# A nanobody against a bacterial LysR-type helix-turn-helix protein

The starting design was a 122-residue nanobody that sat across helices and neighbouring loops of its target, a bacterial HTH lysR-type domain-containing protein, possibly represented here by just one domain. All structures and binding effects were computed rather than measured, and they may be mistaken.

Target sequence: MNLAQINYFLALCEAGTFTGAAAICGISQQSLSAAIRRLEHELGRPLFNRGRPVRLSPLGEAVKPHFDAILREIDKVHQLSSEHITHSGNDQGREADPSDGVTCARR

Starting nanobody: QVQLQESGGGLVQAGGSLRLSCAASGNIDSIDFDGWYRQAPGKEREFVASISRKGRKFYADSVKGRFTISRDNAKNTVYLQMNSLKPEDTAVYYCAVIELYGGPSDGVDYYWGQGTQVTVSS

Backbone model:
């Protein structure tokens, strides 16, 4: 499982068609379909029912909020990286911080 | 009918930054996605980035981590922040509106701006 497959899954949810999802991801419909099939094979069950419009399967419905959360957490990491770079020039006397990874790792 | 106007192109040194803007006007209620594409001389137009009405973003691998697409819904304007520019990014950049429709072929329509030149010198 990789982030590209998760992005393609969410693109298909939003577009409702393989052609539309491929367009918004900038890849061929064949490449998008192949990536979705590989993700479904790894999970052992279909994520979509192949109709018109394309609909989430029961497994697709169940995993969608988790895939959304994964991408949100990656966005947060990128935001922290940008903020951390901005603050590094003025990070004098840095104290213990509730957002410090030590706190999360020690719980 | 959608009208698109790009701005923000120009000449920049490698490693530099530019911010492109695309203002949309006209019949914008049918817009499903906004996007940026580019075309270098002698090459086909290629995807750069897209954003949905709800803010979900997609990027080409060649620009991921360097470019950021964003949207101001109040202004109907889409932006492309381009950082760490390379000579390979030299192209005409096109704003696009992407309309999805459920015809027999599950069609996609593109509405293109006029393009803005981005030139990255080494």
């Amino acid at each position: 499982m990789n982030l590209a497959q998760i992005n393609y899954f969410l693109a298909l949810c939003e577009a409702g068609t393989f052609t539309g999802a491929a367009a918004i991801c900038g890849i061929s419909q064949q490449s998008l379909s192949a990536a979705i099939r590989r993700l479904e094979h790894e999970l052992g069950r279909p994520l979509f029912n192949r109709g018109r419009p394309v609909r989430l399967s029961p497994l697709g419905e169940a995993v969608k909020p988790h895939f959304d959360a994964i991408l949100r957490e990656i966005d947060k990491v990128h935001q922290l990286s940008s903020e951390h770079i901005t603050h590094s020039g003025n990070d004098q006397g840095r104290e213990a911080d509730p957002s410090d990874g030590v706190t999360c790792a020690r719980r | 009918q959608v009208q698109l106007q790009e701005s923000g192109g120009g000449l920049v040194q490698a490693g530099g930054s530019l911010r492109l803007s695309c203002a949309a006007s006209g019949n914008i209620d049918s817009i499903d996605f906004d996007g940026w594409y580019r075309q270098a001389p002698g090459k086909e137009r290629e995807f750069v980035a897209s954003i949905s009405r709800k803010g979900r973003k997609f990027y080409a691998d060649s620009v991921k981590g360097r470019f950021t697409i964003s949207r101001d819904n109040a202004k109907n304007t889409v932006y492309l922040q381009m950082n760490s520019l390379k000579p390979e990014d030299t192209a005409v950049y096109y704003c696009a509106v992407i309309e999805l429709y459920g015809g027999p072929s599950d069609g996609v329509d593109y509405y293109w701006g006029q393009g803005t030149q981005v030139t990255v010198s080494s």

Numbering runs sequentially along each chain and follows no antibody scheme. The nanobody's Phe33 (CDR1), Phe47 (framework), Ser50 and Phe58 (both CDR2) gathered around the target's Ile24. Also in CDR2, Ser52 and Arg56 met the target's Glu14. CDR3 lay over the target's Ala15, Thr17, Thr19, Gly20 and Ala23 and reached its loop residue Arg52. Each step made one change to the running best and was compared with it.

## S50I

S50I, in CDR2, was predicted to be very harmful, and the starting design remained the running best. Ser50 had hydrogen-bonded to the backbone of the target's Ile24. Isoleucine has no hydroxyl to make that bond and needs more room. The variant had no reliable pose, so its contacts could not be read.

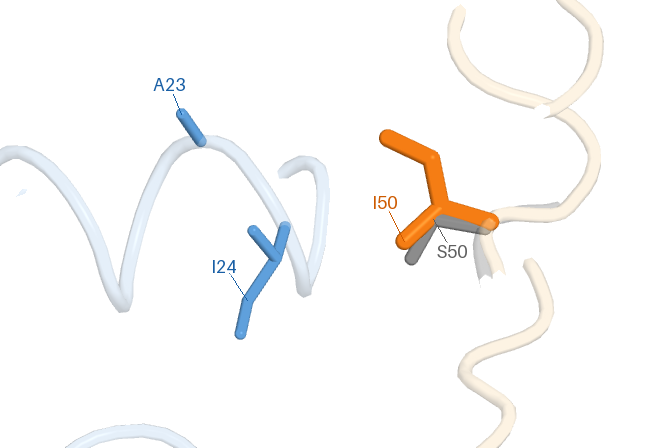
S50I laid onto the earlier pose by the target's Ala23 and Ile24, with the old side chain gray, the new one orange and target residues blue. Each close-up shows one of several predicted models, with close polar atoms joined by dashes; the text counts only contacts that most of the models share.

## G102I

G102I, in CDR3, outperformed the starting design in silico and became the running best. Gly102 had made no lasting contact, whereas Ile102 rested against the target's loop residues Thr17, Arg52 and Pro53. The nanobody's Phe58 also picked up the target's Leu10. The new side chain probably helped by covering nonpolar surface that glycine had left bare.

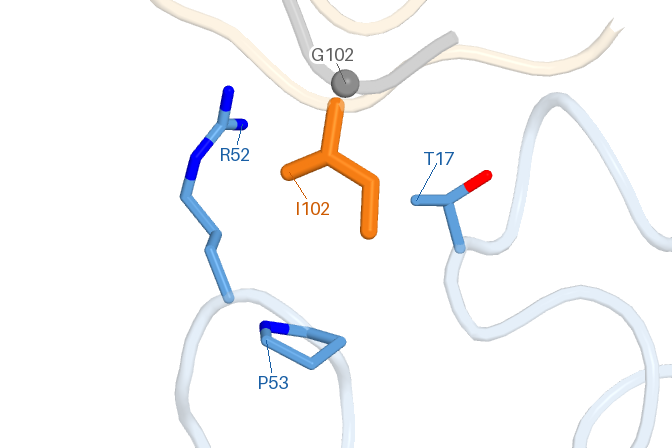
G102I with the target's Thr17, Arg52 and Pro53.

## I102L

By the score, I102L was about level with the running best, and Ile102 stayed. Leucine only grazed the target's Thr17, Arg52 and Pro53, and the nanobody's Phe58 lost Leu10. Since looser contact cost nothing evident, having an aliphatic side chain here may have mattered more than its exact fit.

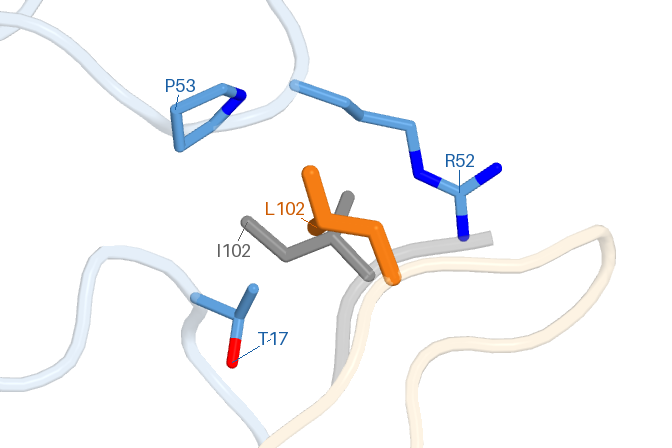
I102L with the target's Thr17, Arg52 and Pro53.

## G103F

G103F, in CDR3, was predicted to be harmless but no help, and was not kept. The backbone of Gly103 had hydrogen-bonded to the target's Arg52. Phe103 merely brushed that arginine, while the backbone of the nanobody's Ile102 took up the bond, which may explain the even result.

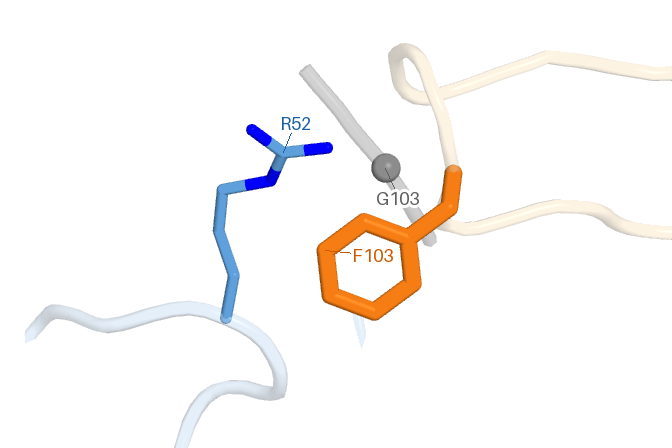
G103F with the target's Arg52.

## F33R

F33R, in CDR1, underperformed badly in silico and was dropped. Phe33 had lain against the target's Glu14 and Ile24. Arg33 still touched Ile24 and formed a salt bridge with Glu14, but the nanobody's Ser52 lost its hydrogen bond to that glutamate. In CDR2, Phe58 traded the target's Leu10 for Asn7, and Arg56 no longer sat near its Lys64. The new charge pair apparently could not replace the ring's fit.

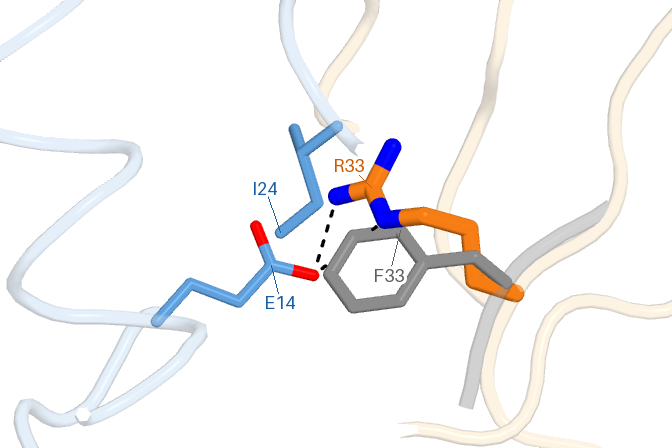
F33R with the target's Glu14 and Ile24, the old binder laid onto the new pose.

## S50R

The S50R variant was far inferior by the score and was discarded. In the running best, Ser50 both touched the target's Ile24 and hydrogen-bonded to its backbone. Arginine gave no dependable pose. A long, charged side chain was probably too much for a space that had suited a small hydroxyl.

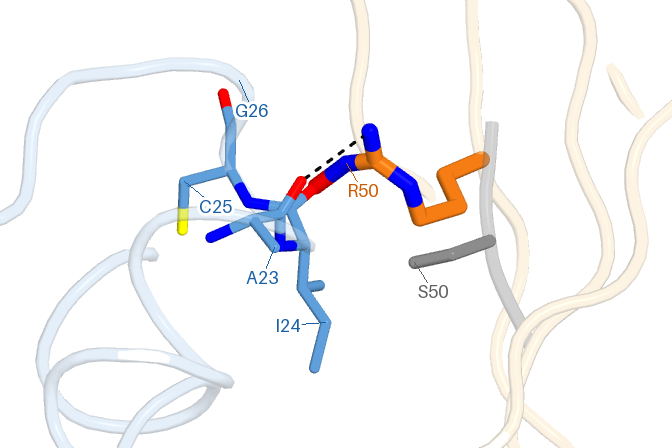
S50R with the target's Ala23, Ile24, Cys25 and Gly26.

## Y110D

Y110D, in CDR3, was predicted to do considerable harm, so Tyr110 stayed. The tyrosine had only skimmed the target's Ala23, and aspartate made no consistent contact. So small a difference does not explain the result. The ring may have supported the shape of CDR3, or the added charge may have been unfavorable.

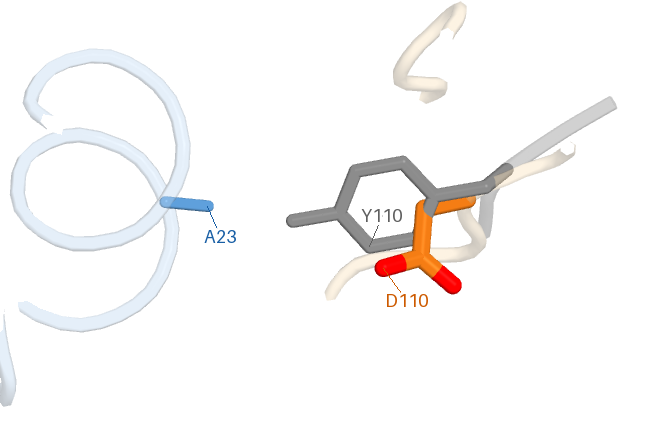
Y110D with the target's Ala23.

## L100D

In silico, L100D in CDR3 underperformed by a wide margin and was set aside. Leu100 had covered the target's Ala15 and Gly20, and the aspartate variant could not be placed with confidence. Those small residues offer a carboxylate no compensating charge, so burying one against them would probably be costly.

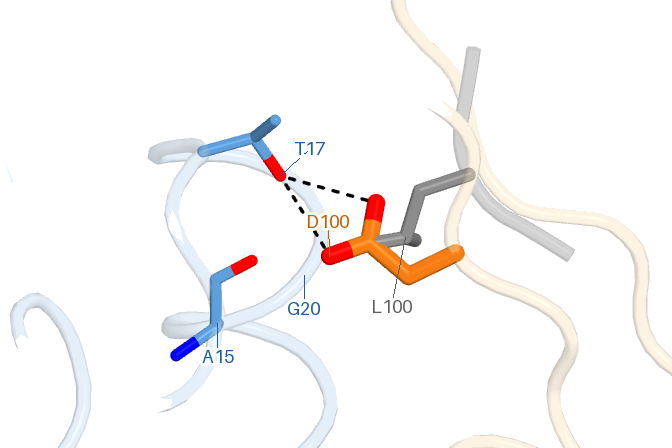
L100D with the target's Ala15, Thr17 and Gly20.

## L100F

L100F was inferior by the score, and leucine was retained. Phe100 kept the contacts with the target's Ala15 and Gly20 and also reached Ile24, so touching more of the target did not make a better design. Together with the aspartate result, this suggested a site suited to a nonpolar side chain more compact than a ring.

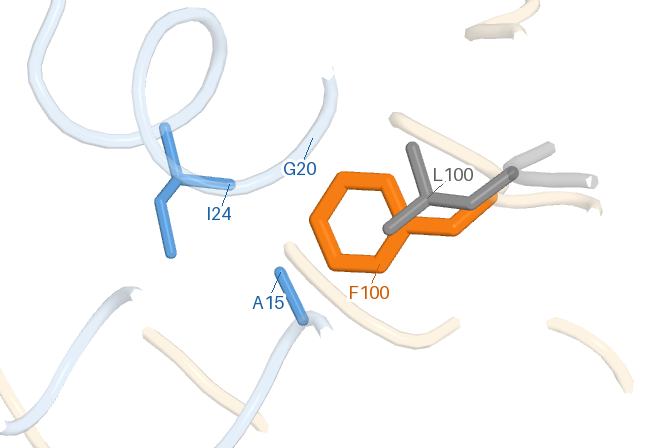
L100F with the target's Ala15, Gly20 and Ile24.

## F58L

A large predicted loss followed F58L, in CDR2, and the change was not kept. Phe58 had spanned the target's Leu10, Ala11, Ile24 and Cys25, whereas Leu58 touched only Asn7 and Cys25. The nanobody's Phe47 also lost Ile24, and its Arg56 was no longer close to the target's Lys64. Leucine, though hydrophobic, seemed too small to cover the patch.

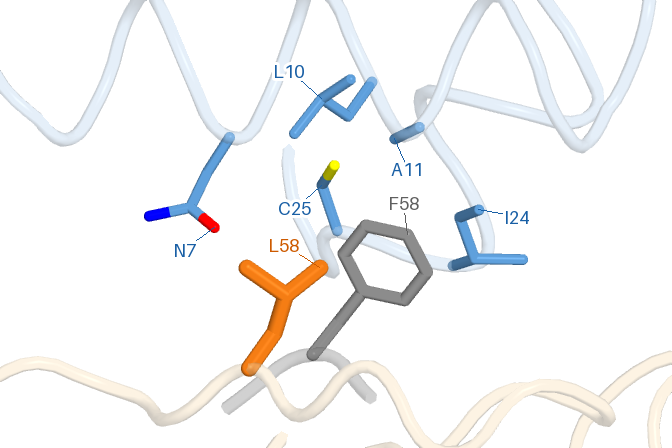
F58L with the target's Asn7, Leu10, Ala11, Ile24 and Cys25.

## S105Y

S105Y, in CDR3, made no real difference in silico, and Ser105 stayed. Serine and tyrosine alike made only glancing contact with the target's Arg52. The position appeared to lie at the rim of the interface, where a large ring had room but found little to engage.

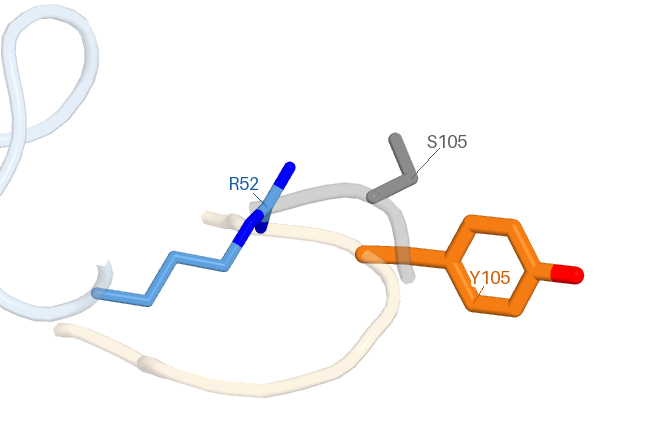
S105Y with the target's Arg52.

## F58D

With F58D the design was far inferior by the score, and Phe58 was retained. No credible pose emerged. Aspartate removed the ring that had covered the target's Leu10, Ala11, Ile24 and Cys25, and would have set a charge against that largely nonpolar surface, probably adding a second penalty to the loss of bulk.

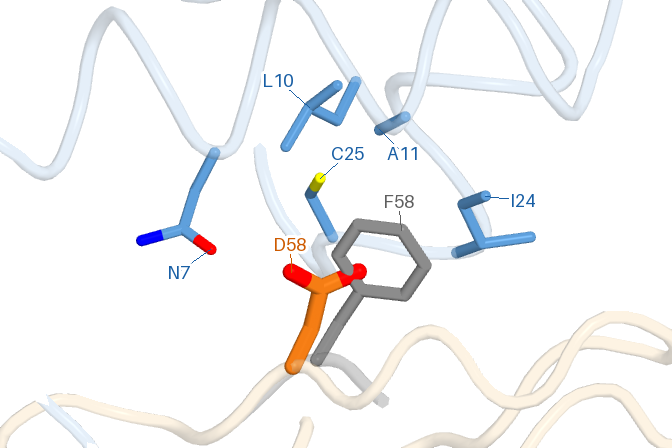
F58D laid onto the earlier pose by the target's Asn7, Leu10, Ala11, Ile24 and Cys25.

## S50I on the Ile102 background

S50I, now made with Ile102 present, underperformed heavily in silico and was discarded. This time there was a pose to read. Ile50 touched the target's Ile24, as serine had, but lacked the hydrogen bond to its backbone. A new bond from the nanobody's Tyr37 to the backbone of the target's Ala23 did not make up for the change. Both replacements tried here pointed to a need for serine's small size, its hydroxyl or both.

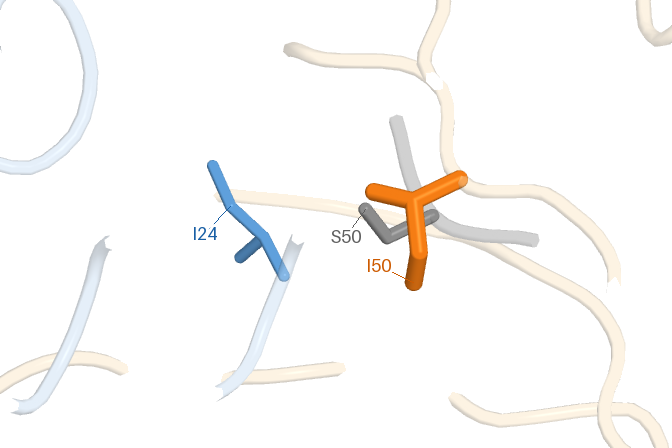
S50I with the target's Ile24.

## R56Y

R56Y, in CDR2, was predicted to be helpful and joined Ile102 in the running best. Arg56 had touched the target's Leu10 and formed salt bridges with Glu14 and Asp68, but it also sat near the positive Lys64. Tyr56 lay against Leu10, Glu14 and Asp68 and hydrogen-bonded to Lys64 and Asp68, while the nanobody's Lys54 took over the salt bridge to Glu14. A neutral hydroxyl can both donate and accept hydrogen bonds, which probably suited this mixed-charge patch better than a positive group.

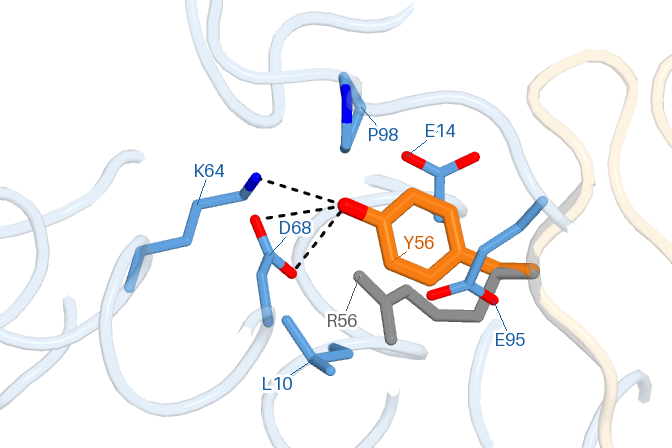
R56Y with the target's Leu10, Glu14, Lys64 and Asp68 among the residues drawn, the old binder laid onto the new pose.

## L100I

L100I proved superior by the score and was carried forward with Ile102 and Tyr56. Like leucine, Ile100 covered the target's Ala15 and Gly20, although the pose moved. The contacts alone do not explain the gain. Branching closer to the backbone may have fitted these small residues better, consistent with a preference for a compact aliphatic group over a ring or a charge.

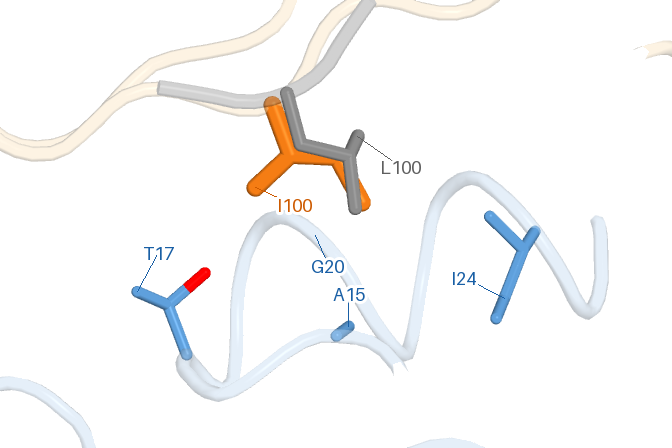
L100I with the target's Ala15, Thr17, Gly20 and Ile24.

## F33L

F33L was predicted to be strongly harmful, and Phe33 stayed. Leu33 held the target's Ile24 but not Glu14, and the pose shifted. The nanobody's Phe47 and Ser50 lost their packing against Ile24, and its Ser52 lost its packing against Glu14. Its Arg53 and Lys54 gained backbone hydrogen bonds to Glu14, and Phe58 reached the target's Asn7, without rescuing the design. As with arginine, removing the ring seemed to unsettle the surrounding contacts.

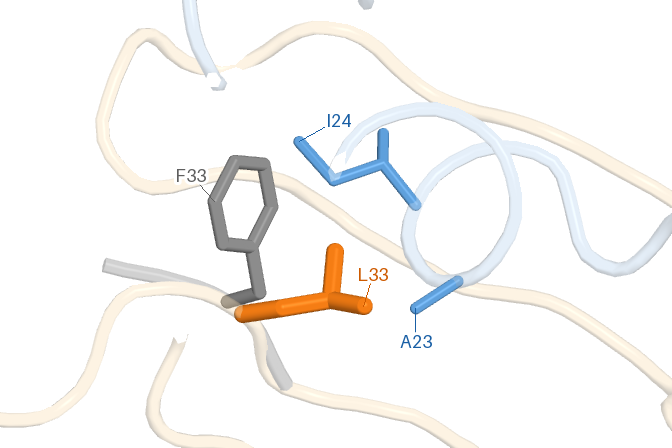
F33L with the target's Ala23 and Ile24, the old binder laid onto the new pose.

## S52T

S52T, in CDR2, performed about as well as the running best in silico and was not adopted. Thr52 preserved serine's hydrogen bond and packing with the target's Glu14 and added contact with Ile24. As the pose adjusted, the nanobody's Phe33 traded Glu14 for Ala23, Phe58 reached Asn7, and Phe47 and Ser50 stopped packing against Ile24. The hydroxyl's role survived, and the other gains and losses apparently cancelled.

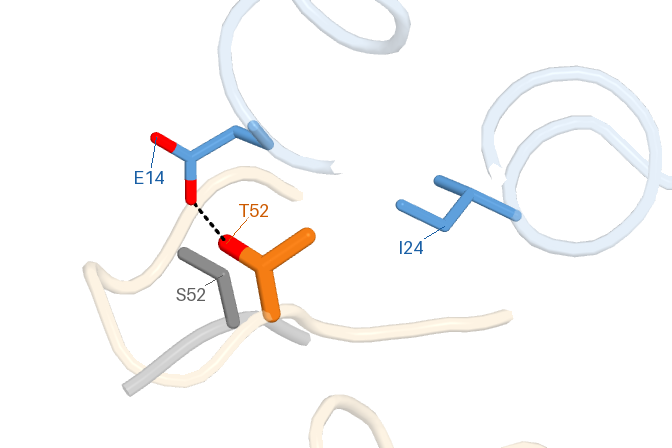
S52T with the target's Glu14 and Ile24.

## F58H

By the score, F58H was far inferior, and it was left out. His58 kept the contacts Phe58 then had with the target's Ala11, Ile24 and Cys25 and added Asn7, but the nanobody's Lys54 lost its salt bridge to the target's Glu14. Histidine is aromatic but smaller and more polar. Taken with leucine and aspartate, it suggested that this patch needed a ring both broad and nonpolar.

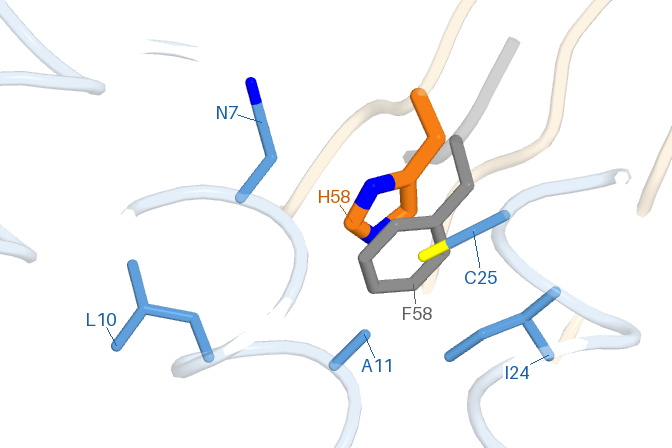
F58H with the target's Asn7, Leu10, Ala11, Ile24 and Cys25.

## The final design

The best design overall carried G102I, R56Y and L100I. It was far superior to the start by the score, and its interface was predicted with confidence.

Final nanobody: QVQLQESGGGLVQAGGSLRLSCAASGNIDSIDFDGWYRQAPGKEREFVASISRKGYKFYADSVKGRFTISRDNAKNTVYLQMNSLKPEDTAVYYCAVIEIYIGPSDGVDYYWGQGTQVTVSS

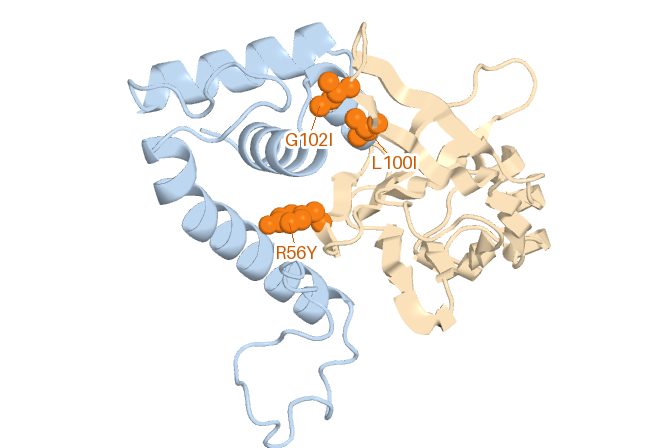
The whole final complex, with the target pale blue, the nanobody pale orange and the side chains that differ from the start as orange spheres.

## What this target wants from a binder

The predictions favored a close fit around the target's Ile24, with phenylalanine at binder positions 33 and 58 and a small serine at 50 bonding to the target's backbone. Every replacement tried at those positions was predicted to be very harmful. The binder's Phe47 and Ile98 also touched Ile24 but were never varied.

Near the target's Glu14, serine or threonine served at binder position 52, with Lys54 supplying a salt bridge. At 56, tyrosine was favored over arginine, bridging the target's oppositely charged Lys64 and Asp68.

In CDR3, the predictions favored isoleucine at 100 over the target's Ala15 and Gly20, and isoleucine or leucine at 102 beside its Thr17, Arg52 and Pro53. The binder's Asp106 paired with the target's Arg52 and went untested. Rings at 103 and 105 were tolerated without benefit, while Tyr110 was better kept than replaced by aspartate despite its faint contact.

The predictions argued against charges on the nonpolar patches, extra bulk at 50, a ring at 100, and smaller or more polar substitutes for Phe33 and Phe58, even where a change added a contact or a salt bridge.